# Designing a nanobody against SdhE

The target was the FAD assembly factor SdhE from Gammaproteobacteria.

Target sequence: MTSISKIRWQCRRGMRELDELLSSYLENKYQETSDKEKIAFNELLELSDPELVKLLLTPYQSDVPLINEMVGKIKKTKL

Starting nanobody, numbered sequentially along the chain: EVQLQASGGGLVQAGGSLRLSCAASRSISDFFAMGWYRQAPGKQRELVASILRGGVTDYPDSVKGRFAISRDNAENTVYLQMNSLKPEDTAVYYCNTGVSIFTNFWGQGTQVTVSS

Structure prediction before any mutation:
Amino acid sequence: MTSISKIRWQCRRGMRELDELLSSYLENKYQETSDKEKIAFNELLELSDPELVKLLLTPYQSDVPLINEMVGKIKKTKL
Amino acid sequence: EVQLQASGGGLVQAGGSLRLSCAASRSISDFFAMGWYRQAPGKQRELVASILRGGVTDYPDSVKGRFAISRDNAENTVYLQMNSLKPEDTAVYYCNTGVSIFTNFWGQGTQVTVSS
């Protein structure tokens, strides 16, 4: 089980664009997402920084539709 | 490298069940995602089930409630239980594993044919 404090810490990757995207999503959308979406976000946070860059900062599409859906929501939150 | 061997396909009447197996050549416990895909003749390959490392599963509406993906880390195997099969489920079924988002491996397909 992952606490909100650990999740918030994992959003801080030391790269401004990643940190802003992840932290904005966490503070503005995460709590209203489904349990499945929460778990998927937690798994996404376990990825390496190069993997996160590819998912969030390029047009890459994962083979896992739930991940693509979540990535789309994260990108939109930055508005 | 990971080798994946899919098996369990065959001919089944509508309403029947099949269980597909995908055996991996090494441990699957740390794989980011694993999934089952299918491709019918003349159609695009589509995802029918996925499972994340954390255990979250996902299914398209066309199979939700009928198909169940699971994994057995001790046996390095991913399963697809297919119930209430329909003729439109006829396809070659492939398993895929994503060790990371950079690296995916595909198994050989196994044919599933559902007669009316």

All structures and binding effects here were predicted rather than measured, and may be mistaken.

1. R53H/F102H, in the nanobody's CDR2 and CDR3 loops, weakened predicted binding. In the starting design, R53 formed a salt bridge with target E43, and F102 lay against target P50, E51 and K54. The mutant could not be placed reliably on SdhE. Histidine is mostly uncharged and more polar than phenylalanine, so either replacement could have hurt. The starting design remained the parent sequence.

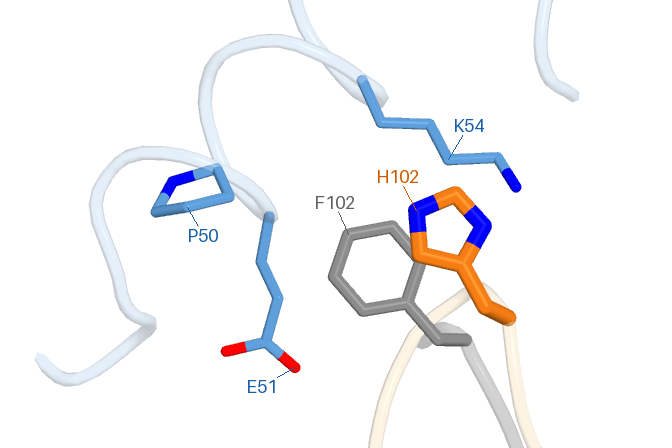
F102H laid onto the parent's pose near target P50, E51 and K54, with the old side chain gray, the new one orange and target residues blue. Throughout, dashed lines are the polar contacts of just the one model drawn; some don't hold up in repeat predictions, and the text doesn't count them.

2. G54A/V56I, both in CDR2, left predicted binding about the same. A54 kept glycine's backbone hydrogen bond to target E43 and also packed against that residue, while I56 touched target K36 and I39 just as valine had. The extra carbon atoms seemed to fit without adding much, and the pair was not kept.

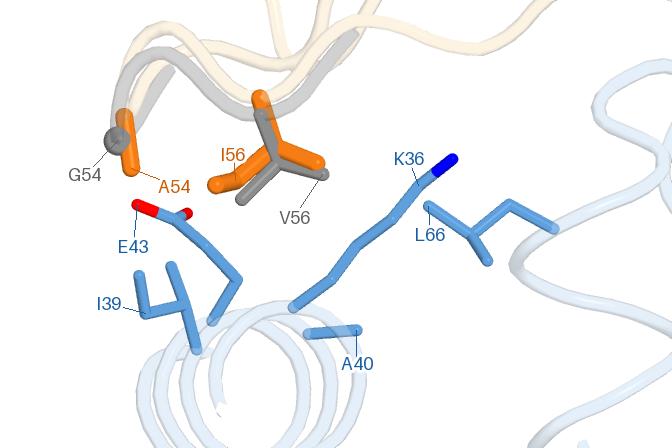
V56I and G54A beside target K36, I39, A40 and E43.

3. F102T in CDR3 made no appreciable difference to predicted binding. Threonine reached only target K54, giving up the ring's contacts with P50 and E51, and the neighboring nanobody residue I101 lost its backbone hydrogen bond to target E51. The contacts did not explain why these losses cost so little. The parent sequence retained F102.

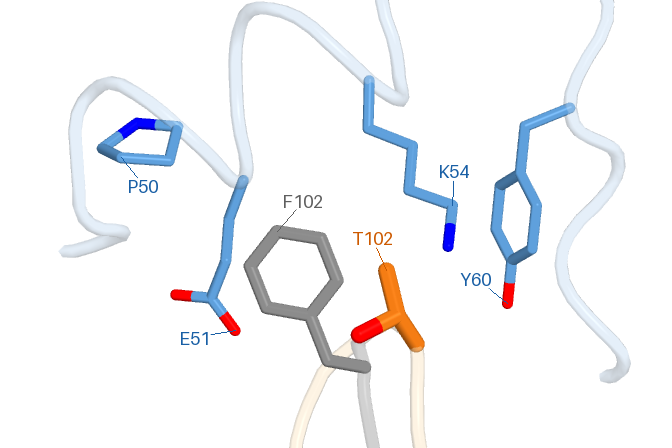
F102T with target P50, E51, K54 and Y60.

4. With L52K/F102W, predicted binding was weaker. L52 in CDR2 had rested on target A40, a small nonpolar side chain with nothing to offer a lysine's charge. Tryptophan, meanwhile, may have been too bulky for phenylalanine's place beside target P50, E51 and K54. No dependable pose emerged to support either explanation.

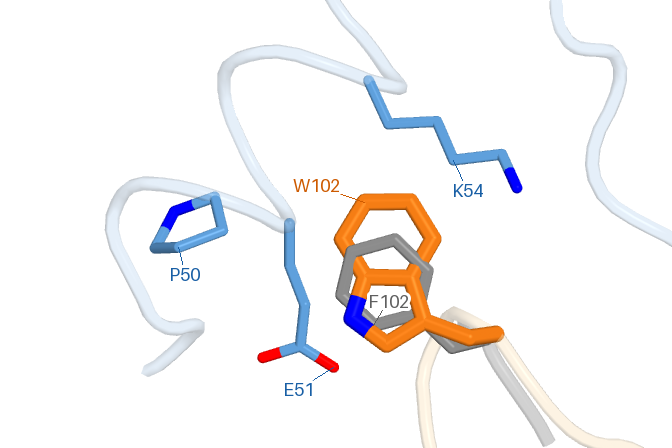
F102W superimposed on the parent's pose, near target P50, E51 and K54.

5. The CDR3 pair N96T/I101W also lowered predicted binding strength. N96 had no consistent partner on SdhE, whereas I101 nestled among target L47, E51, K54, L55 and Y60, with backbone hydrogen bonds to E51 and Y60. A large indole ring plausibly disrupted that fit, although the mutant's placement was uncertain and N96T could have contributed.

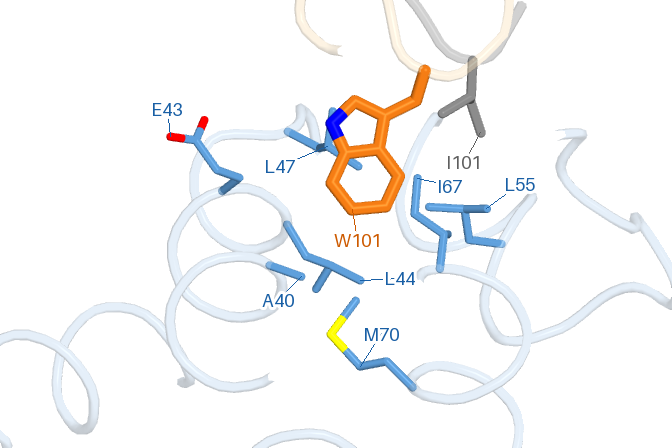
I101W with target residues including L44, L47, L55 and I67.

6. V56A/I101L gave weaker predicted binding, with no trustworthy model of the complex. Alanine would offer less surface to target K36 and I39 than valine had. Leucine matches isoleucine in size but branches farther from the backbone, which may have mattered in the space around target L47 and L55.

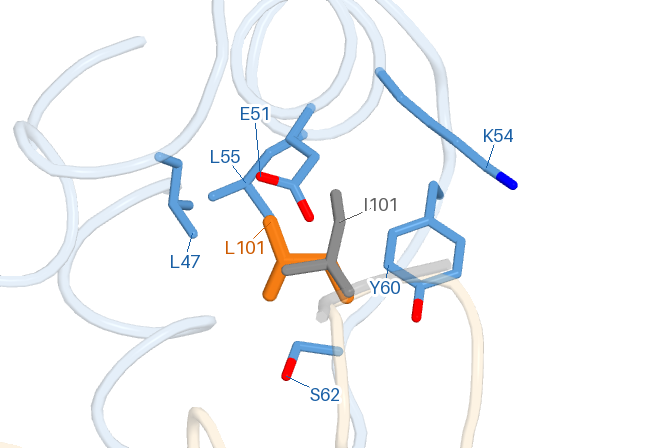
I101L among target L47, E51, K54, L55 and Y60.

7. Predicted binding fell with D58Q/F102W. D58 in CDR2 had formed a salt bridge with target K36, which neutral glutamine cannot reproduce. The new contacts could not be established, but both mutants carrying W102 had now fared poorly, casting some suspicion on the larger ring without isolating its effect.

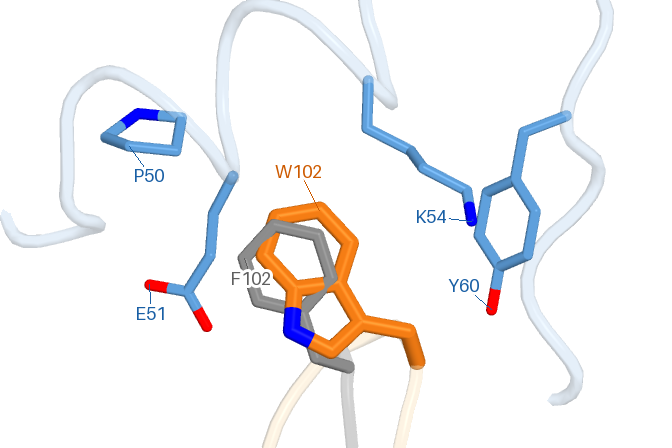
F102W alongside target P50, E51, K54 and Y60.

8. F32W/L52V was predicted to bind more weakly. F32 in CDR1 had packed against target E43, L47 and I67, and L52 against target A40. Tryptophan may have crowded the first site, or the shorter valine may have fallen short of the second. The mutant's pose was too uncertain to tell.

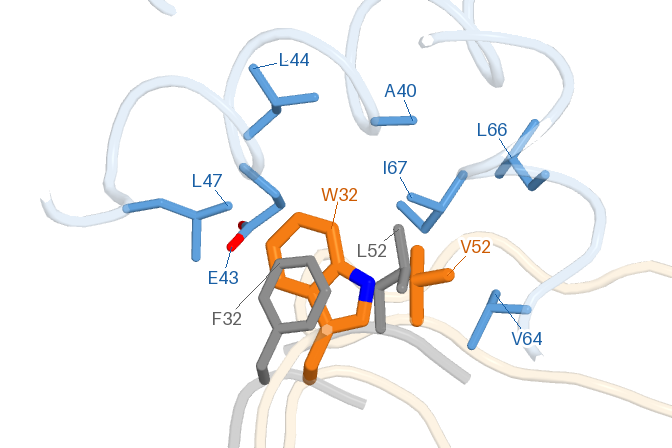
F32W and L52V with target residues including A40, E43, L47 and I67.

9. G54A/G98H made predicted binding much stronger. G98 in CDR3 had lacked a steady contact, but histidine reached target V64, while A54 traded a backbone hydrogen bond to target E43 for packing. Elsewhere in CDR3, F102 gained target L55 and Y60, and I101 gained target I67 while losing K54 and its backbone hydrogen bonds. Filling space beside V64 was a plausible cause, since G54A had done little in mutant 2, but neither replacement was tested alone. This mutant became the parent sequence.

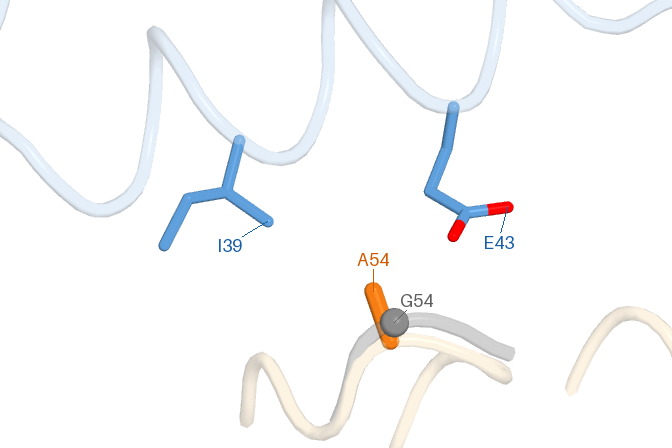
G54A next to target I39 and E43.

10. Against the new parent, V56I/F102I showed far weaker predicted binding. I56 added target A40 to its contacts with K36 and I39, but nanobody L52 lost A40. Where F102 had covered target E51, K54, L55 and Y60, isoleucine touched only K54. Losing the broad ring seemed the likelier problem; because F102T had been tolerated earlier, its importance may have depended on the surrounding sequence.

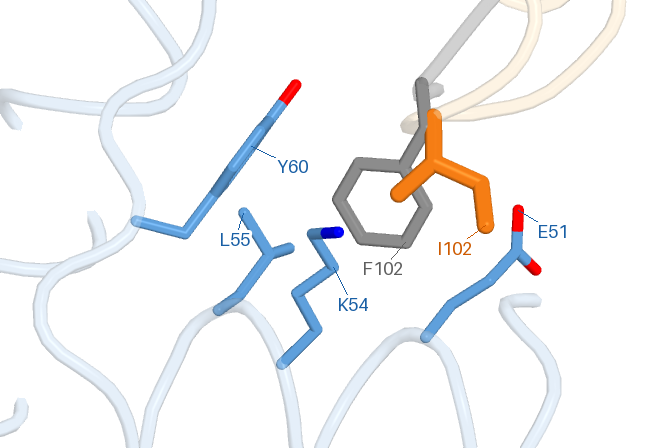
F102I with target E51, K54, L55 and Y60.

11. F32L alone left predicted binding essentially unchanged. The smaller CDR1 side chain held on to target L47 but not I67. Nanobody A33 and V56 picked up target V64 and L66, respectively, and I101 recovered its backbone hydrogen bond to target E51. In exchange, F102 lost target L55 and Y60, and nanobody N104 lost a hydrogen bond to target D63. Gains and losses apparently balanced, and the parent sequence stayed as it was.

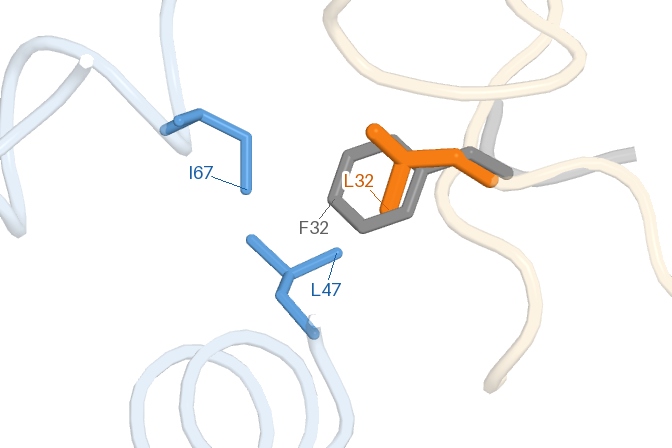
F32L beside target L47 and I67.

12. F32L/V56L strengthened predicted binding. L32 kept both target L47 and I67, and L56 extended beyond target K36 and I39 to A40, which nanobody L52 no longer touched. The gains at nanobody A33 and I101 reappeared, although I101 left target I67 and framework Y37 lost its hydrogen bond to the backbone of target D63. Since F32L alone had been neutral, V56L appeared to make the difference, perhaps through leucine's longer reach along the target helix. Both replacements were carried forward.

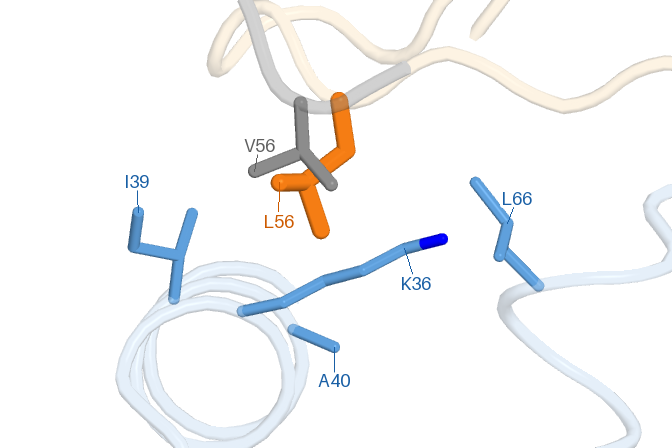
V56L with target K36, I39, A40 and L66.

13. Predicted binding dropped sharply with I101Y. Isoleucine had packed against target E51, L55 and Y60; tyrosine instead met L47, V64 and I67, keeping the backbone hydrogen bond to Y60 but not the one to E51. Contacts regained by nanobody F102 and N104 did not compensate. This single replacement suggested that a long aromatic side chain could not sit where the compact isoleucine had.

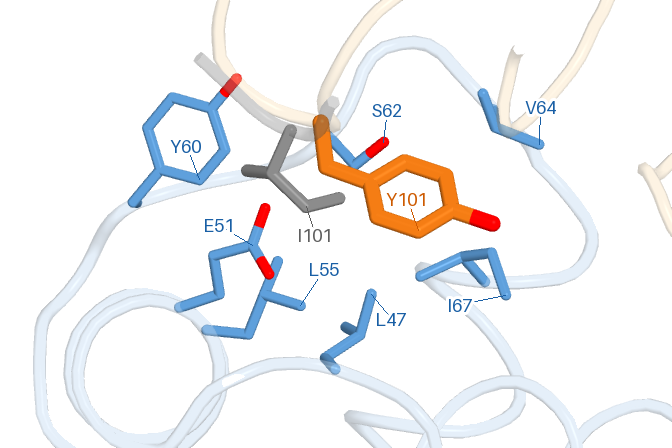
I101Y among target L47, E51, L55, Y60, V64 and I67.

14. A54H/S100K produced much weaker predicted binding. H54 kept alanine's packing against target E43 and added a hydrogen bond, while K100 in CDR3, like serine, only grazed target E51. Other contacts appeared too, including a salt bridge from nanobody R53 to target E46. These apparent gains left the decline unexplained.

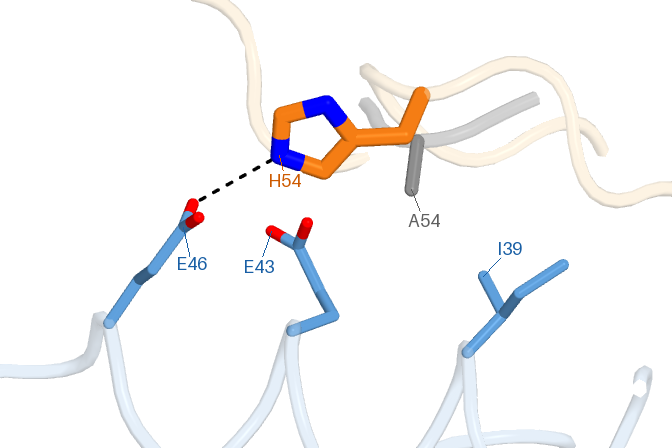
A54H near target I39, E43 and E46.

15. With A54K, predicted binding held about level. The nanobody's new lysine packed against target E43, as alanine had, and made a backbone hydrogen bond to it, while L56 gained target L66. No salt bridge formed from the lysine, so the position seemed to accept a long side chain without using its charge. The parent sequence kept alanine.

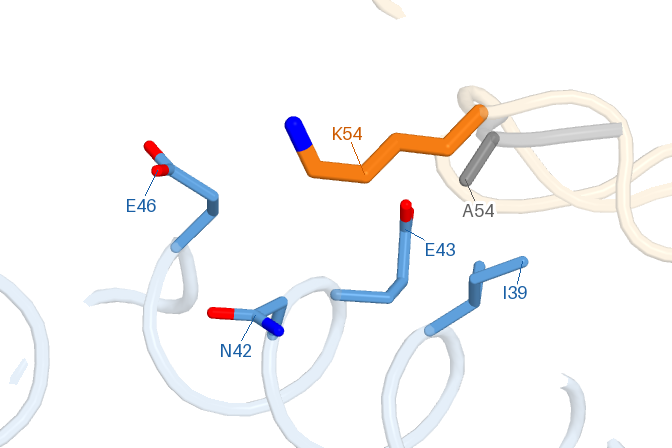
A54K beside target I39, N42, E43 and E46.

16. L56F/I101F weakened predicted binding greatly, and no reliable pose was found. Rigid rings replaced both the leucine lying along target K36, I39 and A40 and the isoleucine against target E51, L55 and Y60. The result echoed I101Y, although F56 may have shared the blame.

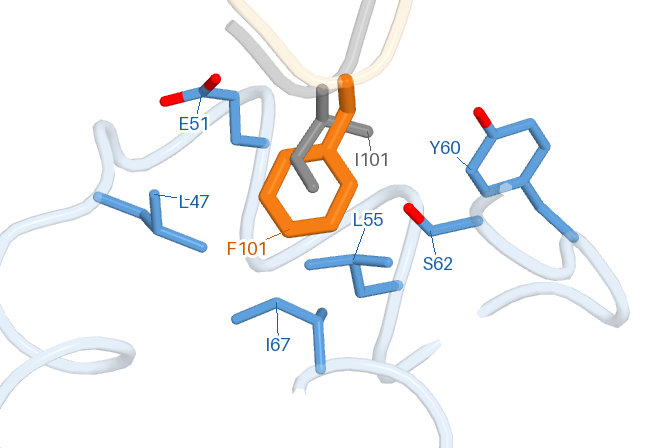
I101F overlaid on the parent's pose, with target residues including L47, E51, L55 and Y60.

17. For T57D/S100Y, predicted binding was weaker. Both positions stayed at the fringe of the interface, with 57 in CDR2 just brushing target K36 and L66, and 100 in CDR3 brushing target E51. Nanobody L56 gained target L66, and I101 gained target S62 and I67, so the contacts offered no clear reason for the loss.

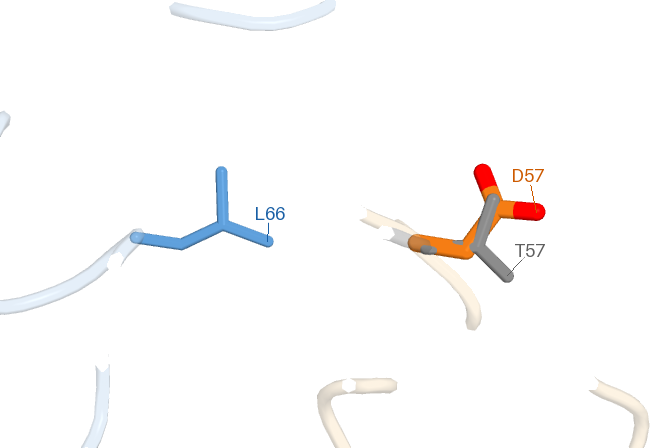
T57D near target L66.

18. D58Y in CDR2 gave stronger predicted binding. In the parent, aspartate merely rested against target L66, no longer making its original salt bridge with K36. Tyrosine covered both target P65 and L66. Aromatic rings pack well against proline and leucine, which probably made tyrosine a better match for this nonpolar patch than a charged carboxylate. Y58 joined the parent sequence.

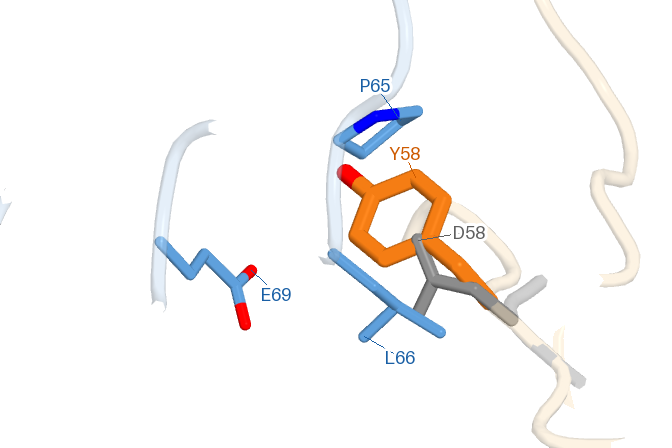
D58Y with target P65, L66 and E69.

19. A54G/L56V, which restored two starting residues in CDR2, weakened predicted binding. Glycine regained a backbone hydrogen bond to target E43, which alanine had only skimmed. Valine kept target K36 and I39 and reached L66, but ceded A40 to nanobody L52, and F102 lost target P50. The result fit the earlier preference for L56, though the two reversions were not separated, and neither was kept.

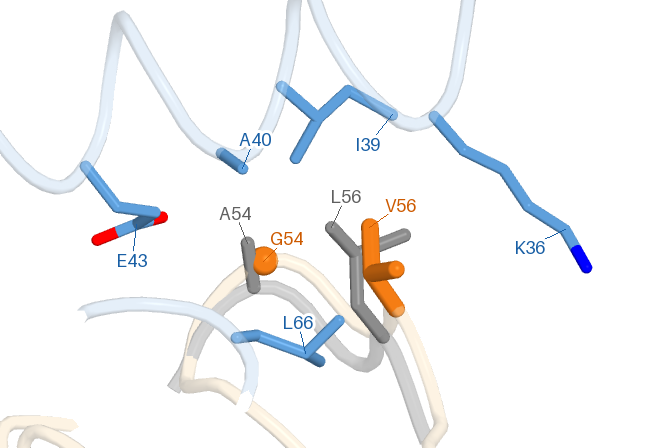
L56V and A54G beside target K36, I39, A40, E43 and L66.

The best design was mutant 18, which carried F32L/G54A/V56L/D58Y/G98H and had far stronger predicted binding than the starting nanobody.

Final sequence: EVQLQASGGGLVQAGGSLRLSCAASRSISDFLAMGWYRQAPGKQRELVASILRAGLTYYPDSVKGRFAISRDNAENTVYLQMNSLKPEDTAVYYCNTHVSIFTNFWGQGTQVTVSS

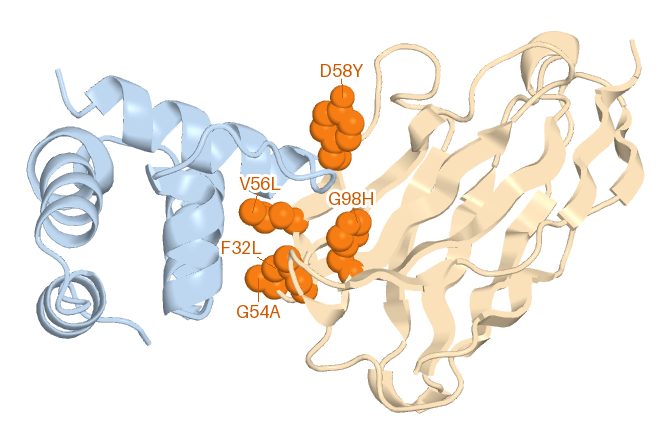
The whole final complex, with SdhE pale blue, the nanobody pale orange and the side chains that differ from the start as orange spheres.

Overall, the predictions favored a binder that covered SdhE's nonpolar patches with side chains of well-matched shape. In CDR2, that meant leucine at 56 along target K36, I39 and A40, and tyrosine at 58 over target P65 and L66. The nanobody's framework L47 and CDR2 L52 shared that second patch, while A33 and H98 covered the adjacent target V64. H98 arrived together with A54, so the large gain belonged to the pair. Either leucine or phenylalanine served at position 32 against target L47, and R53 supplied a positive charge for target E43.

In CDR3, the predictions favored a compact isoleucine at 101, packed against target E51, K54 and L55 with backbone hydrogen bonds to E51 and Y60. Phenylalanine at 102, against target P50, E51 and K54, was never bettered, although threonine was tolerated in the starting design.

The clearest thing to avoid was an aromatic residue at 101. Tryptophan at 32 or 102 and large residues at 100 also accompanied weaker predicted binding, but only in double mutants. Extra polar contacts around target E43 and E46 brought no predicted benefit, whereas every improvement included new packing against a nonpolar target residue.